# Fitting a minibinder to the helical face of a GAF domain protein

The surface covered by the binder is a largely helical patch on a GAF domain-containing protein from Nitrospirota. Leucine, phenylalanine and methionine side chains line its middle, and charged residues sit around its edge. The binder, a 64-residue chain with three helices, lays its second and third helices across this patch.

Target sequence, possibly one domain of the protein: MRRDTAELNVIYEISKLLGSSLDIHRTLKMTMKFLCVFLDLKRATVALMEDSELVVRAAHGLSRGEIELGRYKKGEGVMGQVAKSGYPIVIPNIKDEPFFLNKTGARPDIGNEDVAFLCVPVKFGREILGVLSVDRPLESKGISLDDDLRLLKIVSALIAQAVRLHGQVQQEK

Starting binder: SRALEELERLIREAGKRNGILAAIIAALVEFQRERVRSPEAYERWLENAIEALREFEEEERRRR

Modelled complex:
Amino acid sequence: MRRDTAELNVIYEISKLLGSSLDIHRTLKMTMKFLCVFLDLKRATVALMEDSELVVRAAHGLSRGEIELGRYKKGEGVMGQVAKSGYPIVIPNIKDEPFFLNKTGARPDIGNEDVAFLCVPVKFGREILGVLSVDRPLESKGISLDDDLRLLKIVSALIAQAVRLHGQVQQEK
Amino acid sequence: SRALEELERLIREAGKRNGILAAIIAALVEFQRERVRSPEAYERWLENAIEALREFEEEERRRR
Repeated sequence: MRRDTAELNVIYEISKLLGSSLDIHRTLKMTMKFLCVFLDLKRATVALMEDSELVVRAAHGLSRGEIELGRYKKGEGVMGQVAKSGYPIVIPNIKDEPFFLNKTGARPDIGNEDVAFLCVPVKFGREILGVLSVDRPLESKGISLDDDLRLLKIVSALIAQAVRLHGQVQQEK
Repeated sequence: SRALEELERLIREAGKRNGILAAIIAALVEFQRERVRSPEAYERWLENAIEALREFEEEERRRR
């Protein structure tokens, strides 16, 4: 109720400036950083669909080498499953999920790390442009994973707008 | 409060160059505002958010 009004006002004010936002890589990189800093998340990653393969294009909390290893085929691992289905996946603790793929190598101690993993599609209409994922430390008291999921859906929608605006600008060149 | 006013100013400054990023930042701020349970935790969060946005503003200056 109160949240709906504030979100609409912000979105309206920002949409008037959408045409000036052309730096997609900077936008994605800073989004990952702000997700981690503002929400106390351990890692954040966005991967974009390129020729039927997800490729990590921005992250925070991962090294450059770890980011370069982040490639997923559709249906491969949690990221690939979200990209294939278009539905989010929430893993309340990654140590309890036997099929979790750690392709980036960023989580070398899966059995010793209590983090939730949330992955949402980055989609525009029916088109799946990529996926957004975050790791939330379970020590965060009072944090609802349902609330995290709701926010990530909002953030992923804004990311989708940025990706589509960037694609439109490139086509017209 | 002064801290909240500074945060809002920094969001507006970010929006002058990147409207979608500013919209994302605003959504993160609103989400956290709804969840913070104590004035002390909220103030600490505000300080951290302000510092992160000031660092961003400085980095944007250096990219010119």

All structures and outcomes here are computed, so calling a design stronger or weaker describes its predicted interface, which no experiment has tested. Each trial modifies the current lead, the best design so far, and is compared with it.

## Trial 1: L21T

With L21T, the design is expected to be a much weaker binder. Leu21, on the binder's second helix, rests against the target's Met30 and Phe34. With threonine there, no reliable bound arrangement emerges. Threonine is shorter, partly polar and less suited to helices, so it probably cannot cover this greasy spot. The starting design remains the current lead.

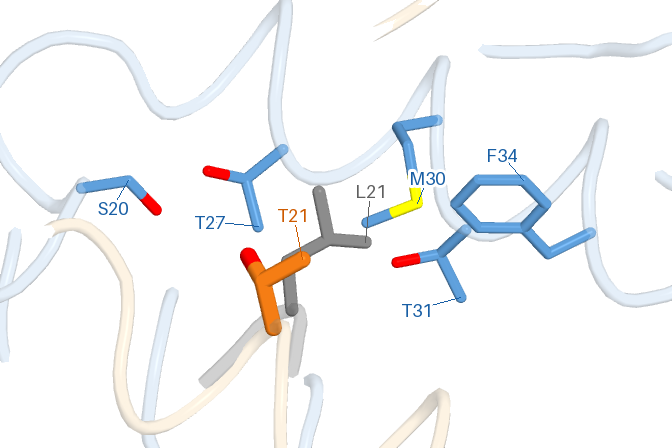
L21T near target Thr27, Met30, Thr31 and Phe34, with the old side chain gray, the new one orange and target residues blue. These views use one predicted model apiece and draw its polar contacts as dashes; the text counts only contacts that most of the models share.

## Trial 2: A52R

A52R is expected to give a weaker binder. Ala52, on the binder's third helix, only grazes the target's Phe34, Val37 and Phe38, whereas arginine presses against the latter two. The added contact may come at the cost of holding a charge beside nonpolar side chains. Alanine stays.

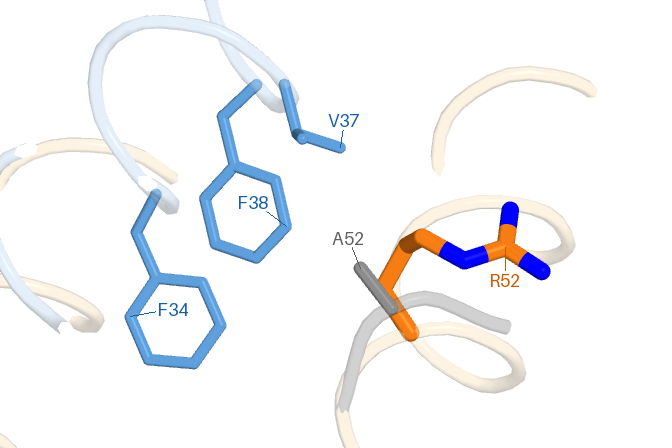
A52R beside target Phe34, Val37 and Phe38.

## Trial 3: E34Y

Predicted binding is essentially unchanged by E34Y. Glu34, on the binder's second helix, just brushes the target's Arg150, and tyrosine finds no lasting partner. There seems to be little here to lose, and the substitution is not kept.

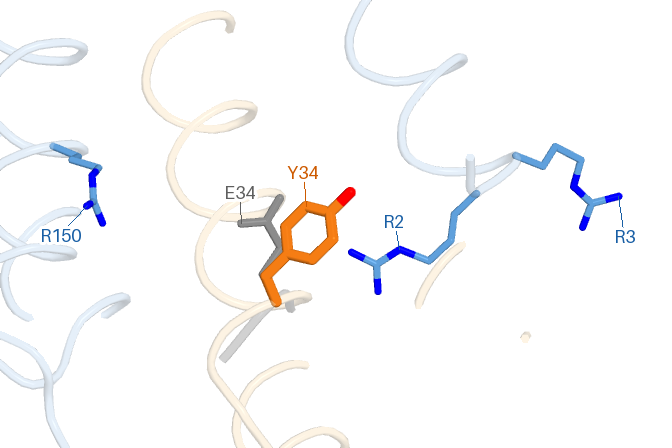
E34Y with target Arg2, Arg3 and Arg150.

## Trial 4: E60Q

A much weaker binder is expected from E60Q. Glu60, on the binder's third helix, forms a salt bridge with the target's Arg26, which glutamine hardly reaches. The binder's Phe56 also loses contact with target Phe34. Glutamine has nearly the shape of glutamate but is neutral, which points to the charge as what matters. Glu60 stays.

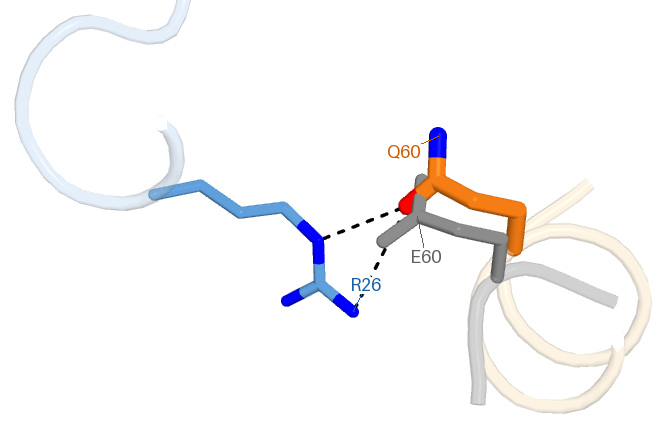
E60Q beside target Arg26.

## Trial 5: A23I and E30H

Together, A23I and E30H are expected to make a much weaker binder. Both lie on the binder's second helix. Ala23 touches the target's Leu158, and isoleucine adds target Ile11, while position 30 has no stable contact as either residue. Nearby, binder Leu28 loses target Leu39. The bulkier isoleucine may shift the helix, but its effect cannot be separated from that of histidine. Neither is kept.

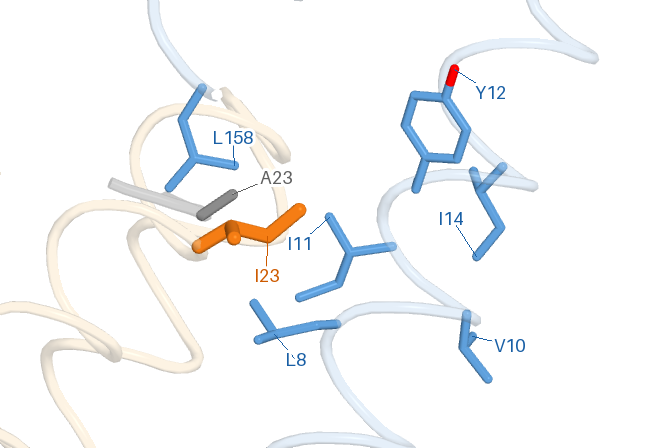
A23I among target Leu8, Val10, Ile11, Tyr12, Ile14 and Leu158.

## Trial 6: F56L and R63H

The variant carrying F56L and R63H is expected to be a much weaker binder. On the binder's third helix, Phe56 lies against the target's Arg26, Met30 and Phe34, and leucine keeps only the last two. Binder Arg63 forms a salt bridge with target Asp23 and leans on target Arg26 despite their like charges. Histidine, shorter and mostly neutral, loses the bridge and scarcely meets Arg26. Binder Ile20 also leaves target Gln161. Either substitution could be responsible, and both are dropped.

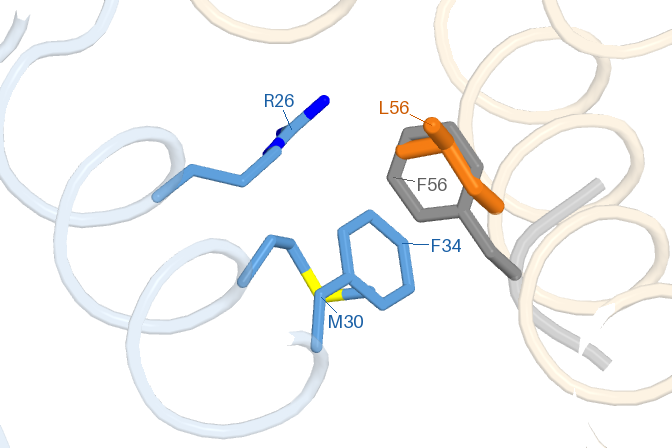
F56L against target Arg26, Met30 and Phe34.

## Trial 7: L28P and F56M

Combining L28P with F56M gives what is expected to be a much weaker binder, with no dependable docked structure. Binder Leu28 normally nestles among the target's Phe34, Leu35, Phe38, Leu39 and Leu151. Proline lacks a backbone amide hydrogen and could disrupt the second helix at this central point. Methionine meanwhile removes the ring that lay over target Met30 and Phe34. Proline is the likelier cause, though untested alone. The current lead stands.

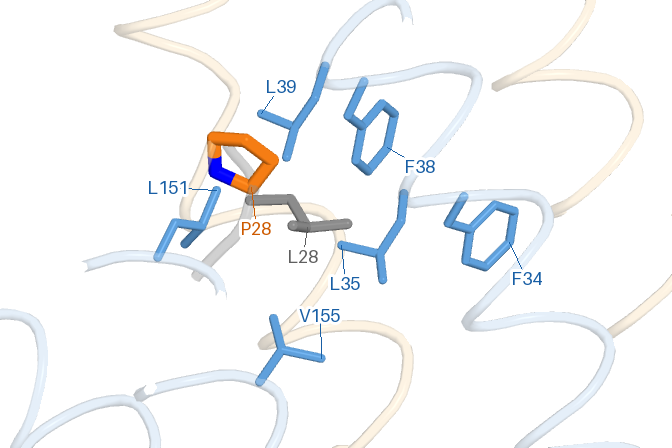
L28P among target Phe34, Leu35, Phe38, Leu39, Leu151 and Val155.

## Trial 8: I20F

I20F is expected to yield a weaker binder. Ile20, early in the binder's second helix, meets the target's Leu158, Gln161 and Ala162. Phenylalanine trades Gln161 for target Thr27 and Ile159. Binder Leu21 gains contact with Thr27 too, while binder Ala23 loses Leu158. These shifts suggest that the ring forces its neighbors into a less comfortable fit. Isoleucine stays.

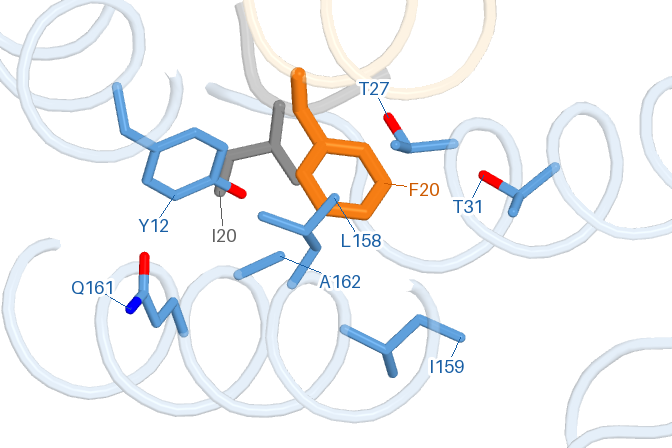
I20F with target Thr27, Leu158, Ile159, Gln161 and Ala162.

## Trial 9: F31Y

With F31Y, the design is expected to be a stronger binder. Phe31, on the binder's second helix, sits against the target's Leu39, Asp147 and Leu151, where the nonpolar patch meets an acidic edge. Tyrosine preserves those contacts and adds hydrogen bonds to both the side chain and backbone of target Asp148. Its ring and hydroxyl appear to suit the two sides of this boundary. This variant becomes the current lead.

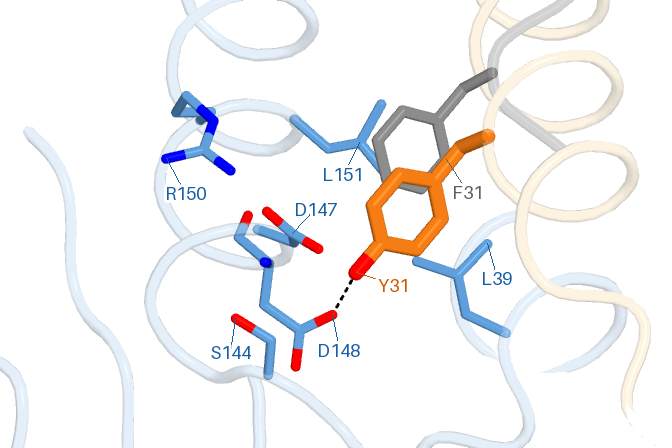
F31Y near target Leu39, Asp147, Asp148 and Leu151.

## Trial 10: F56Y

F56Y is expected to produce a stronger binder. In the current lead, binder Phe56 rests on the target's Met30 and Phe34, and tyrosine does the same. The ring is preserved, but no new interaction appears, so the contacts do not explain the gain. The current lead now carries F31Y and F56Y.

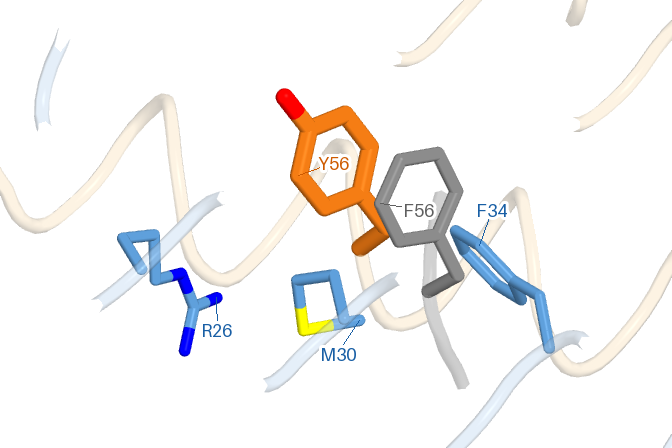
F56Y against target Arg26, Met30 and Phe34.

## Trial 11: E60Q

Made in this newer background, E60Q is again expected to give a much weaker binder. The salt bridge from binder position 60 to target Arg26 disappears, and this time so does the one from binder Arg63 to target Asp23. The repeated result supports the idea that glutamate holds this end of the third helix in place. It is retained.

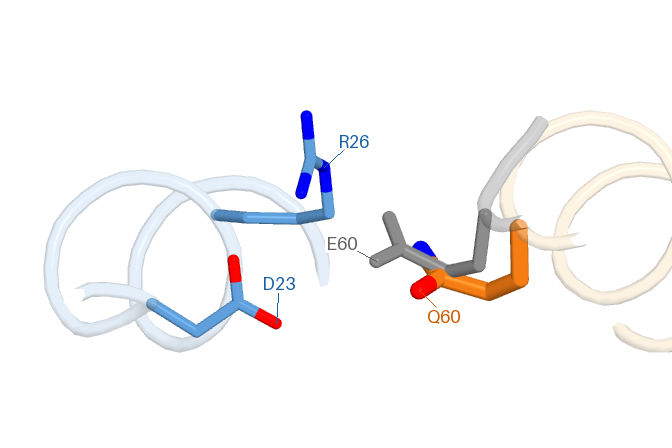
E60Q with target Asp23 and Arg26.

## Trial 12: A23V and A52V

A23V and A52V together leave predicted binding about level. Binder Val23 touches target Leu158 as alanine did, while binder Val52 extends from target Phe34 to Val37 and Phe38. Binder Arg35 gains target Ile143. In exchange, the binder's Val29, Tyr31 and Glu55 lose, respectively, packing with target Phe38, packing with target Asp148 and a salt bridge with target Lys33. Gains and losses may cancel. Both alanines stay.

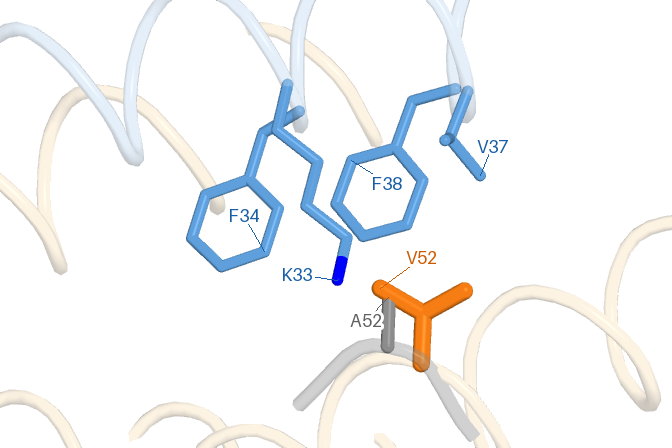
A52V beside target Lys33, Phe34, Val37 and Phe38.

## Trial 13: N18V

A much weaker binder is expected from N18V. Asn18, in the loop before the binder's second helix, hydrogen-bonds to the target's Thr27. Valine's side chain cannot make that bond, and the variant has no convincing placement on the target. Asparagine also tolerates backbone turns that valine resists, so the loop's shape may suffer too. Asn18 stays.

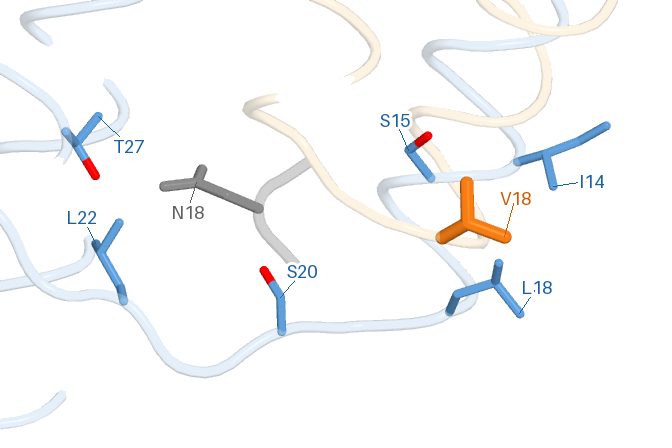
N18V, laid onto the earlier design's pose, near target Leu18, Ser20, Leu22 and Thr27.

## Trial 14: K16E and L28A

The pairing of K16E and L28A is expected to be a much weaker binder. Lys16, on the binder's first helix, only skims target Leu18, and glutamate makes no steady contact. Binder Ala28 retains only target Phe38 from the hydrophobic cluster that leucine filled, although binder Ile24 picks up target Val155. A hollow at the center of the interface is the likelier explanation, but the charge reversal could contribute. Both are discarded.

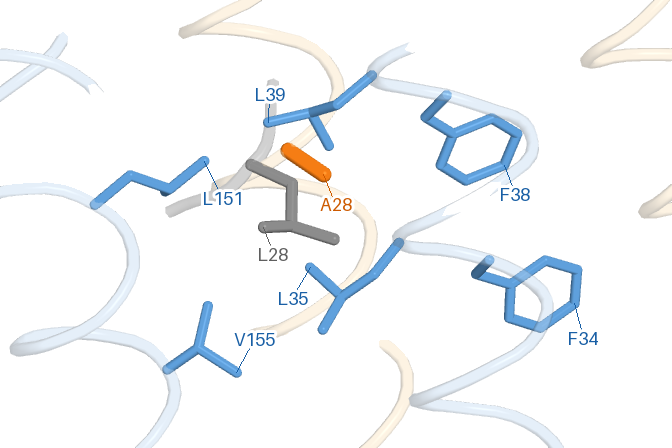
L28A among target Phe34, Leu35, Phe38, Leu39, Leu151 and Val155.

## Trial 15: E30L and L53I

E30L with L53I is expected to make a weaker binder. Binder Leu30 reaches target Ala6, where glutamate had no regular partner. On the third helix, binder Ile53 meets target Phe34 and Phe38 just as leucine did. Binder Gln32 gains a hydrogen bond to the Phe38 backbone, while binder Tyr31 loses packing against target Asp148. These contacts offer no clear reason for the decline, and neither substitution is kept.

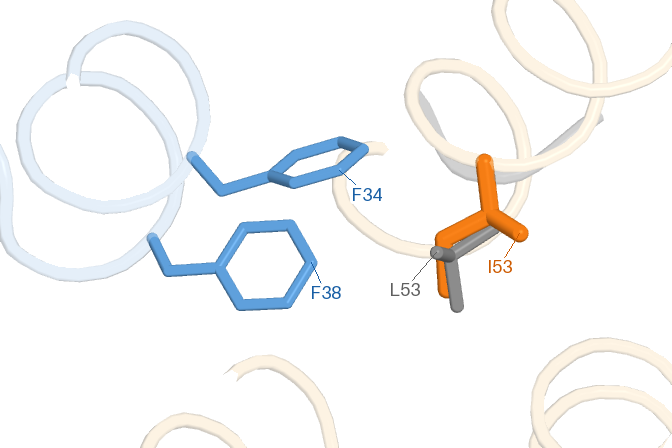
L53I against target Phe34 and Phe38.

## Trial 16: A22L and A23L

Introducing A22L and A23L is expected to give a weaker binder. Position 22, on the binder's second helix, makes no consistent target contact before or after. Binder Leu23 adds target Ile11 to the existing Leu158 contact, as isoleucine did earlier. Both variants reaching Ile11 fare worse, while the valine variant holds level. This hints at limited room, though each carries a second substitution. The current lead stands.

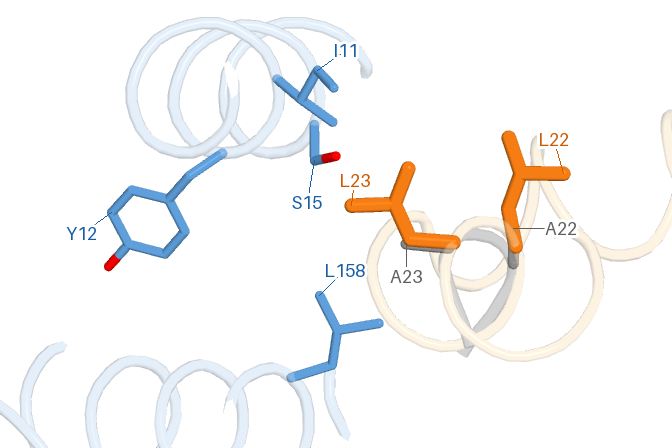
A23L and A22L near target Ile11, Tyr12, Ser15 and Leu158.

## Trial 17: R12H

R12H is expected to make a binder of about the same strength. Position 12 lies on the binder's first helix, and neither arginine nor histidine engages the target steadily, which fits the lack of effect. Arginine stays.

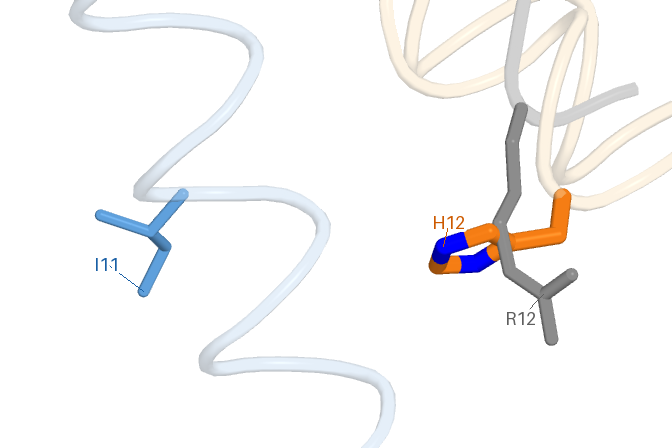
R12H with target Ile11.

## Trial 18: A27L and N48R

With A27L and N48R, the design is expected to be a stronger binder. On the binder's second helix, Ala27 falls almost short of the target's Leu151 and Ile154, whereas leucine settles against both. On the third helix, Asn48 only brushes target Val37, whereas arginine forms a salt bridge with target Asp40. Packing lapses between binder Ala23 and target Leu158, and between binder Tyr31 and target Asp148, although the tyrosine's hydrogen bonds persist. Both substitutions match their surroundings chemically, and either could drive the gain. Both enter the current lead.

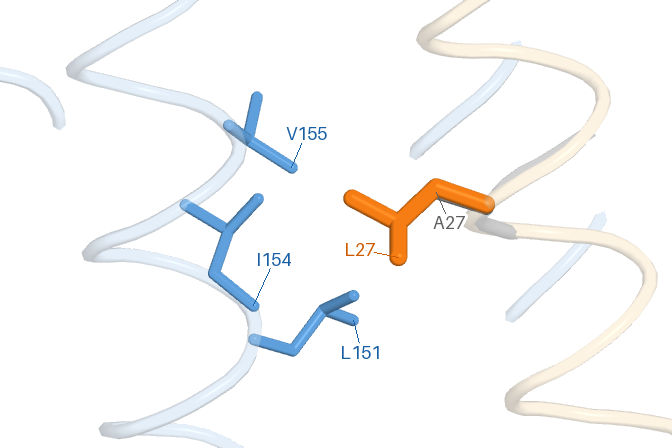
A27L against target Leu151, Ile154 and Val155.

## What this target wants from a binder

The best design carries A27L, F31Y, N48R and F56Y. It is expected to be a much stronger binder than the starting design, and its interface is modelled with confidence.

Final binder: SRALEELERLIREAGKRNGILAAIIALLVEYQRERVRSPEAYERWLERAIEALREYEEEERRRR

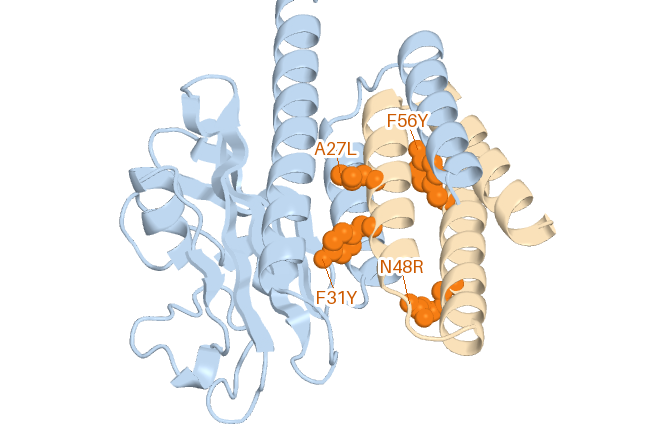
The final complex, with the target pale blue, the binder pale orange and side chains that differ from the start as orange spheres.

The predictions favor a hydrophobic center supplied by the binder's Ile20, Leu21, Ile24, Ile25, Leu28 and Leu53, covering the target from Met30, Phe34 and Phe38 across to Leu151 and Leu158. Binder Trp45 adds packing and a backbone hydrogen bond at target Phe38. Tyrosine is preferred over phenylalanine at binder position 31, where it hydrogen-bonds to target Asp148, and at position 56, for less evident reasons.

Around the edge, the models favor matched polar partners: binder Asn18 for target Thr27, binder Glu60 for target Arg26 and, less directly tested, binder Arg63 for target Asp23. Binder Leu27 against target Leu151 and Ile154 and binder Arg48 opposite target Asp40 are supported as a pair.

The predictions discourage threonine at binder position 21, valine at 18 and loss of the charge at 60. They also disfavor phenylalanine at 20 and arginine at 52, even though both reach more of the target. Paired trials further caution against proline or alanine at 28 and residues larger than valine at 23. Extra contact seems to help only when the side chain fits both the space and the chemistry of its site.